# A minibinder against 2-dehydropantoate 2-reductase

Target, from Bacillota: MKIAMIGSGAAGSVFACYLKKGGADLTLVDRYKAHMDKCASVGMTFVTPEGEELLTGFKTAATAENIGVQDVVILMVKATQTDSIMPTLNNCIGEDTVVVSLQNGLGNDDVLAKYVGKDRILYGFGTIGTELPEPAKCVSKPESGIIMHFGAAEKSPLTDKVGKALEECFCKGGCPTRFEADIRPFVWKKAISNSGYNTLSSLLRLKVGEFLDTEEGVELIKTVWAEGCAVCKAVTGVDLWQDMLEELPRLKTGFATYYPSMAQDVLINKRQTEIALLNGAIARYGAQYGVPTPVNSAFTQLISCIQKNYEKQYK

Starting binder, 69 residues: GDFVDMDFVSEESFEKMARLREAVENEEGSPEELEALADFAARQYSGFEIEASSPEEMRKAVLDFMERN

Backbone model:
Amino acid sequence: MKIAMIGSGAAGSVFACYLKKGGADLTLVDRYKAHMDKCASVGMTFVTPEGEELLTGFKTAATAENIGVQDVVILMVKATQTDSIMPTLNNCIGEDTVVVSLQNGLGNDDVLAKYVGKDRILYGFGTIGTELPEPAKCVSKPESGIIMHFGAAEKSPLTDKVGKALEECFCKGGCPTRFEADIRPFVWKKAISNSGYNTLSSLLRLKVGEFLDTEEGVELIKTVWAEGCAVCKAVTGVDLWQDMLEELPRLKTGFATYYPSMAQDVLINKRQTEIALLNGAIARYGAQYGVPTPVNSAFTQLISCIQKNYEKQYK
Amino acid sequence: GDFVDMDFVSEESFEKMARLREAVENEEGSPEELEALADFAARQYSGFEIEASSPEEMRKAVLDFMERN
Repeated sequence: MKIAMIGSGAAGSVFACYLKKGGADLTLVDRYKAHMDKCASVGMTFVTPEGEELLTGFKTAATAENIGVQDVVILMVKATQTDSIMPTLNNCIGEDTVVVSLQNGLGNDDVLAKYVGKDRILYGFGTIGTELPEPAKCVSKPESGIIMHFGAAEKSPLTDKVGKALEECFCKGGCPTRFEADIRPFVWKKAISNSGYNTLSSLLRLKVGEFLDTEEGVELIKTVWAEGCAVCKAVTGVDLWQDMLEELPRLKTGFATYYPSMAQDVLINKRQTEIALLNGAIARYGAQYGVPTPVNSAFTQLISCIQKNYEKQYK
Repeated sequence: GDFVDMDFVSEESFEKMARLREAVENEEGSPEELEALADFAARQYSGFEIEASSPEEMRKAVLDFMERN
């Protein structure tokens, strides 16, 4: 099974190493020349809690133009980049190619459906800390339990075959993975969680633990999550509220000193965020299903105003 | 140490990226410091590679990269 990994930064490199350990025929596609050259000539040093090993046999390319048709194409770029990257992949996507999104947010399957049939789309996410401390050396810091969840946008013989093969490959490589019959509740839980702490940290300019150390911050994140849970129940039939209450201690104990990725986008990079696929998506589904989302809508508008006016922000 | 998650950024990584942005915007930092910070940024983002013939070109290229990704 020929797999192209589109993007080989920290996360892409770690997922590629798990797949390589599982026996996959991998091509890494990234413009980071020092990294690509060393992966091809030496291999990649893969560091996990269990130890360190050198993996060899990676193919590499700067672009996907000349890598040939692939069985699987995995996207490891930010969700805001999907529309710009997909047209560059035409030469590696054939009639039987399955495209896999492991990106944050809701509706990545709908974005990909603009480019390939839903019967060739898998989407999901992983819960894993990743580092790339130097070219051709990556570090995996997995959370406990199942690390990767993905499922089909539309069930088909092709997505069933590829989904099962990818699940088996990741698991054999040491990454606990599940091909879900219904991926929606899992993606909604992740997106609802993000819609609270990503956006609050960005708006408040605080670390996760700092805003959660206030009664107002705790009440606000619960309000944002409650709206998302109500929308999720209307869309999927699953009530995630108890799961979201359990997220609070995880954030307070495990991530108190961290910034969410959106806070880096807003405070440092000064770039487009994933707000449209988080709070914005919750608000859109809410409107579609008749569920009010005033706080998610307000957060979407606040971040949208900020990201259109970075150069005007008071210092 | 440094910890980069798809959802979370460690305080150390956040501060390094903040220093890079500040140095670029304020025309500060030695060429060696800017190169080290730019190399750190490249490891955080796919497709980051900078070739520049002057400090001004380096600063512009780094800023453009940060804002695009």

The binder's N-terminal loop runs past target Gly129 and Thr130 toward Lys190 and an aromatic patch around Phe255. Its first helix lies against target Ile268, and its middle section meets target Asp30 and Tyr32.

All structures and binding outcomes here are computed, not measured. Each candidate is made from, and compared with, the best design so far, called the parent.

## The central helices and polar contacts

By the model's reckoning, the candidate with glycine 47 to proline and asparagine 69 to glutamine binds far more weakly than the parent. It has no reliable pose. Binder Gly47 originally makes a backbone hydrogen bond to target Asp30, while Asn69 has no steady partner. Proline's rigid backbone may disrupt that bond, but neither edit is isolated.

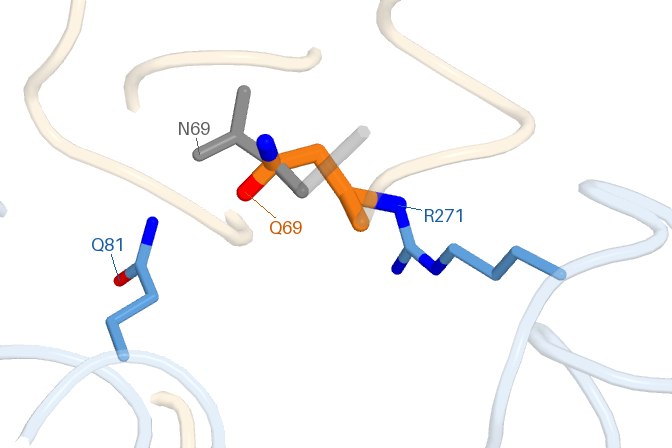
Asparagine 69 to glutamine near target Gln81 and Arg271, with the old side chain gray, the new one orange and target residues blue. The close-ups each come from a single predicted structure, whose polar contacts are dashed; the text follows the consensus of the predictions, so the two can differ.

Alanine 18 to glutamate, arginine 43 to alanine and phenylalanine 48 to proline together bring a large predicted loss in complex formation. The binder's placement becomes uncertain. Alanine cannot reproduce binder Arg43's hydrogen bonds to the backbone of target Leu132 and Pro133, and proline may distort the third helix.

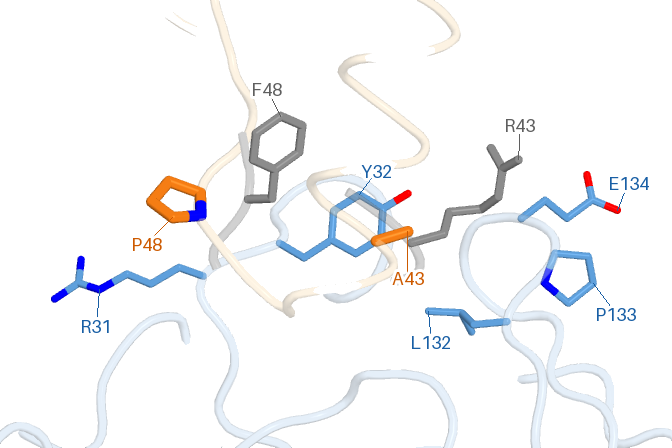
Arginine 43 to alanine and phenylalanine 48 to proline, with target Arg31, Tyr32 and Leu132 to Glu134.

Consider aspartate 7 to glycine with arginine 21 to threonine, a pair predicted to worsen binding greatly. No dependable pose emerges. Glycine removes the carboxylate that salt-bridges target Lys190 and hydrogen-bonds to Asn104, while threonine probably lacks arginine's reach to the backbone of target Ile268 and Asn269. Either loss could matter.

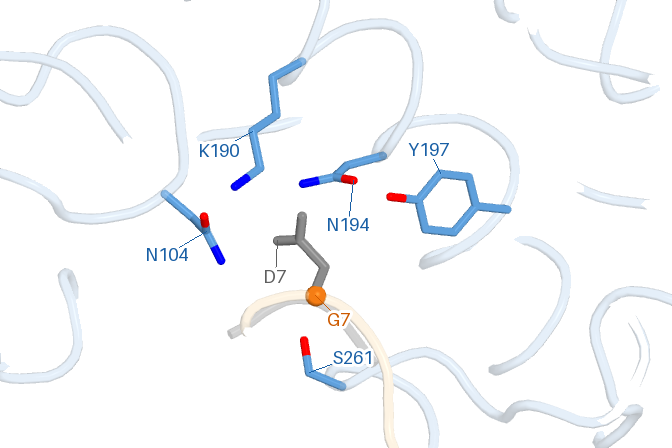
Aspartate 7 to glycine, with target Asn104, Lys190 and Ser261.

The model rates arginine 43 to tryptophan with tyrosine 45 to histidine as a far weaker binder. The complex is poorly defined. Tryptophan replaces a flexible hydrogen-bond donor with a bulky ring, and histidine may be too short for binder Tyr45's bonds to target Gln264 and Asn269. The starting design remains the parent.

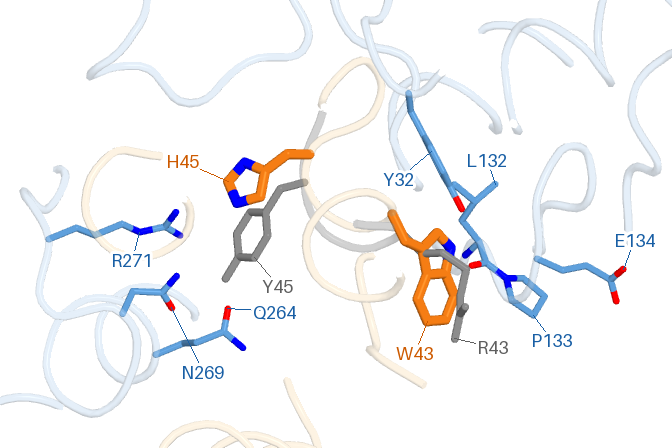
Arginine 43 to tryptophan and tyrosine 45 to histidine, overlaid on the parent's pose beside target Tyr32, Pro133, Gln264 and Asn269.

## The two ends of the binder

For valine 4 to asparagine, the computed consequence for complex formation is a gain. Both residues bond to target Thr130 through their backbone, so the contacts do not explain the improvement. This candidate becomes the parent.

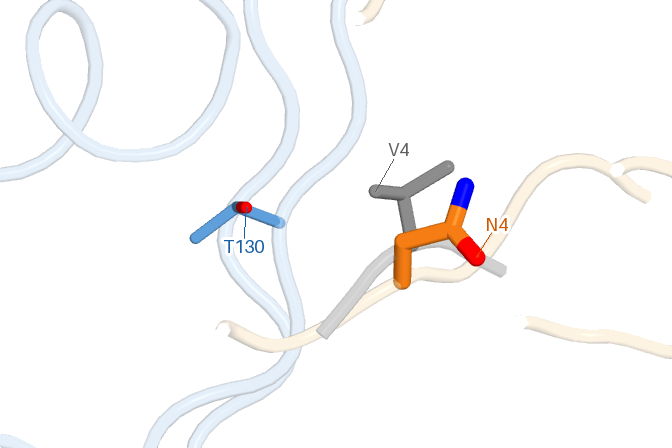
Valine 4 to asparagine beside target Thr130.

Take methionine 66 to arginine, which is expected to weaken binding sharply. Binder Met66 rests against target Ile268 and makes a backbone hydrogen bond to Asn269. A charge may suit that nonpolar contact poorly, though there is no trustworthy pose to check.

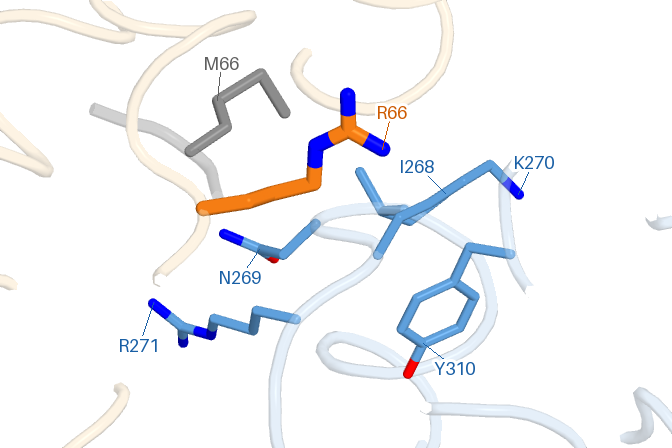
Methionine 66 to arginine, overlaid on the parent's pose near target Ile268 to Arg271.

As modelled, phenylalanine 3 to tyrosine with asparagine 69 to glutamine gives a weaker binder. Binder Phe3 packs against target Gly129 and Lys141, whereas Tyr3 holds no steady contact. Binder Gln69 only grazes target Gln81, losing asparagine's hydrogen bonds to Gln81 and Gln272. Both ends loosen, so either edit may be responsible.

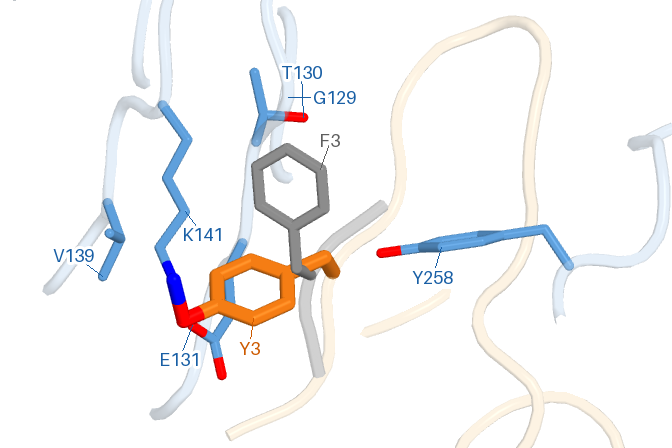
Phenylalanine 3 to tyrosine, with target Gly129, Lys141 and Tyr258.

Phenylalanine 3 to leucine, phenylalanine 8 to glutamine and methionine 17 to leucine produce a large computed loss in complex formation. The binder cannot be placed with confidence. Its Phe8 normally nests among target Tyr197, Val208, Leu251, Phe255 and Tyr258, a hydrophobic pocket that plausibly disfavors glutamine, although the other edits may contribute.

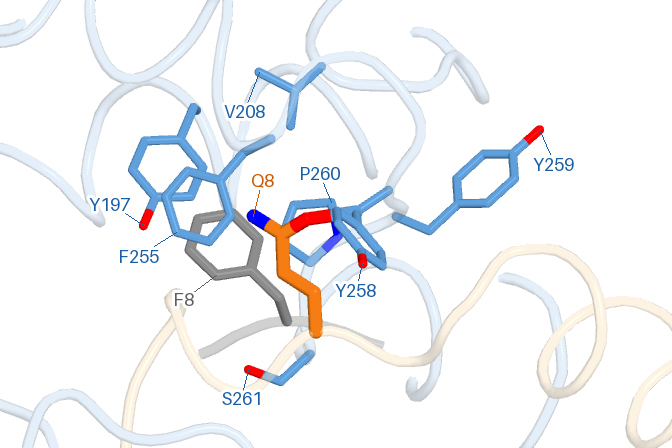
Phenylalanine 8 to glutamine, with target Tyr197, Val208, Phe255 and Tyr258.

## Around the third helix

Consider glycine 47 to alanine, which is predicted to worsen binding greatly. The backbone bond to target Asp30 disappears, and alanine merely brushes Arg31. Farther away, binder Met6 and Asn69 lose hydrogen bonds to target Asn104 and Gln272, respectively. Such a cost for a methyl group suggests that this position needs glycine's small size or backbone freedom.

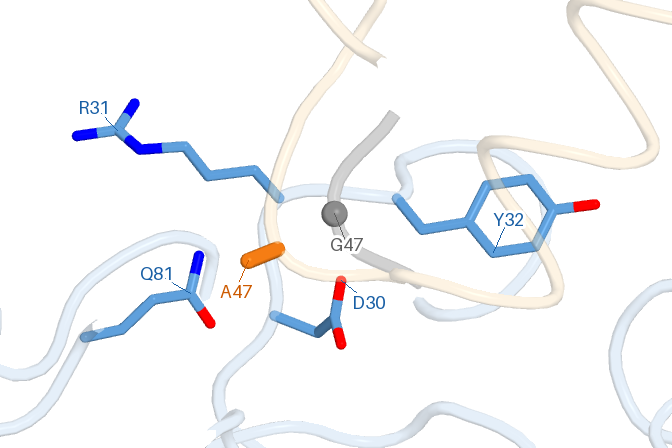
Glycine 47 to alanine, with target Asp30, Arg31, Tyr32 and Gln81.

By the model's reckoning, combining glutamate 11 to arginine, arginine 43 to valine and glycine 47 to glutamate makes a far weaker binder. No pose is convincing. Possible causes include reversing the charge that pairs with target Lys207, removing binder Arg43's side-chain bonding, and placing an acid beside target Asp30.

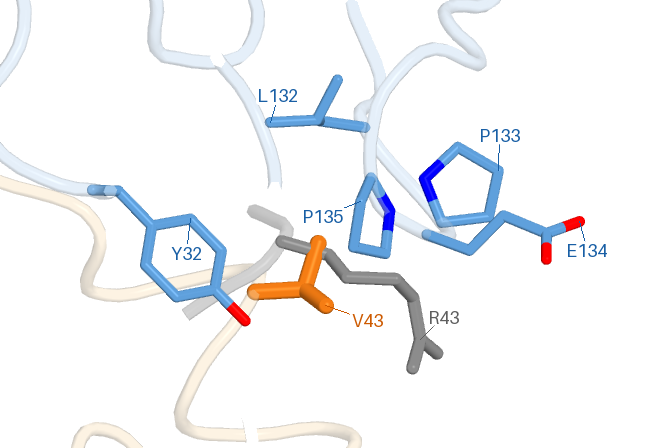
Arginine 43 to valine, with target Tyr32 and Leu132 to Pro135.

For aspartate 5 to serine, alanine 52 to leucine and serine 54 to phenylalanine, the predicted consequence is a gain in binding. Binder positions 52 and 54 previously lacked steady partners. Now Leu52 lies against target Gln81 and Ser84, and Phe54 against target Asn269 and Arg271, while binder position 5 remains peripheral. The larger side chains may help by covering more surface, though no edit is tested alone. All three carry forward.

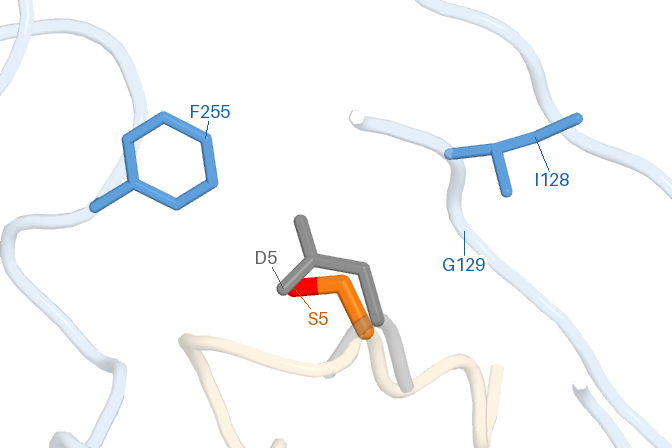
Aspartate 5 to serine, with target Ile128, Gly129 and Phe255.

Take glutamine 44 to methionine, phenylalanine 54 to methionine and asparagine 69 to tyrosine, which are expected to leave binding about the same. Binder position 44 still makes only glancing contact. Met54 preserves the packing against target Asn269 and Arg271, and Tyr69 keeps the parent's backbone bond with target Ala34. The parent is retained.

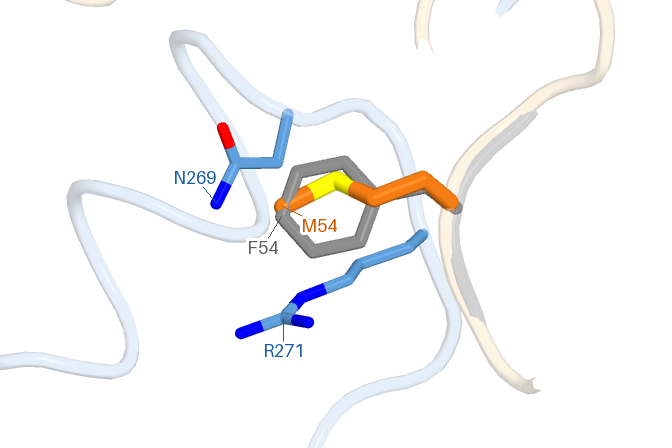
Phenylalanine 54 to methionine beside target Asn269 and Arg271.

## The faces at target Ile268, Arg31 and Tyr32

The model rates phenylalanine 14 to glutamate with glutamate 67 to tyrosine as a stronger binder. Glu14 still meets target Tyr259 and Ile268 but gives up packing against Gln264 and Leu267. Binder Tyr67 settles against target Arg31, which glutamate only skimmed, and binder Asp2 gains a salt bridge with target Lys141. An aromatic ring against arginine is a plausible benefit, but the edits' effects cannot be separated. Both enter the parent.

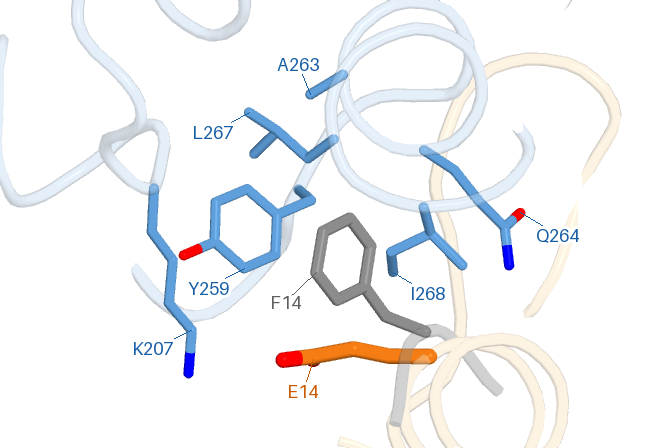
Phenylalanine 14 to glutamate, with target Tyr259, Gln264, Leu267 and Ile268.

Alanine 42 to tryptophan brings a large predicted loss in complex formation. Alanine touches target Tyr32, and tryptophan reaches Arg31 as well. However, binder Phe65 loses its packing against target Tyr32, and binder Met66 and Tyr67 lose theirs against Arg31. The ring appears to crowd out the fourth helix.

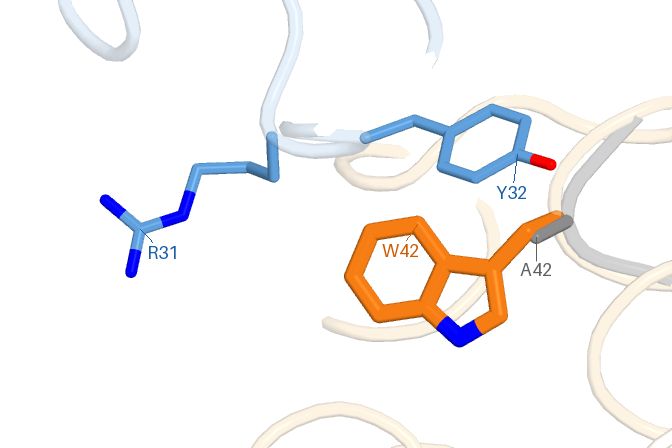
Alanine 42 to tryptophan beside target Arg31 and Tyr32.

Consider aspartate 2 to proline, arginine 43 to tyrosine and glutamate 49 to lysine, together predicted to weaken binding severely. The pose is unresolved. The edits remove the acids paired with target Lys141 and Arg271, along with the arginine that bonds to the target backbone, and any of these could account for the result.

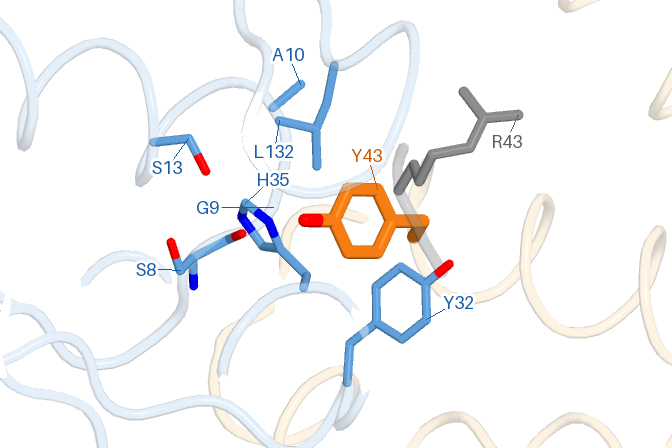
Arginine 43 to tyrosine, overlaid on the parent's pose near target Ala10, Tyr32 and Leu132.

## The whole interface

The best design is: GDFNSMDFVSEESEEKMARLREAVENEEGSPEELEALADFAARQYSGFEIELSFPEEMRKAVLDFMYRN

It carries valine 4 to asparagine, aspartate 5 to serine, phenylalanine 14 to glutamate, alanine 52 to leucine, serine 54 to phenylalanine and glutamate 67 to tyrosine. Its predicted binding is far better than the starting design's, with a confidently modelled interface.

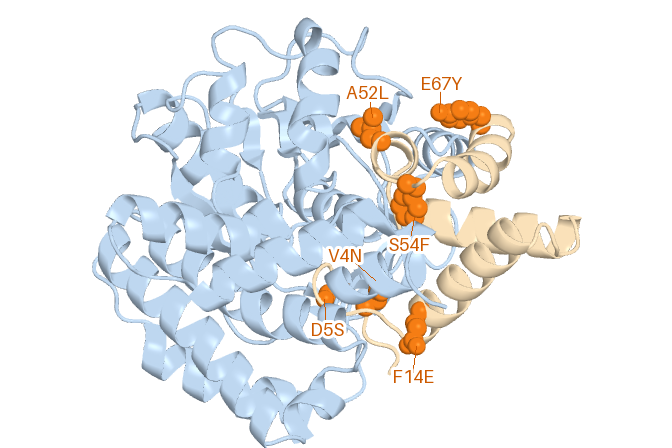
The final complex, with the target pale blue, the binder pale orange and side chains that differ from the start as orange spheres.

The predictions favor a binder whose N-terminal loop pairs with the target backbone, holds an acid at position 7 against target Lys190, and fills the pocket around target Phe255 with an aromatic at 8. Asparagine is preferred to valine at 4.

In the binder's middle, they favor Arg43 against the target backbone at Leu132 and Pro133, Tyr45 bonding to target Gln264 and Asn269, and Glu49 opposite target Arg271. Larger nonpolar side chains at binder positions 52 and 54 and tyrosine at 67 extend the packing. Apart from position 4, these preferences rest on contacts and grouped edits.

The clearest things to avoid come from single edits: even a methyl group at binder position 47, tryptophan's bulk at 42, and arginine in place of Met66 each carry a large predicted cost.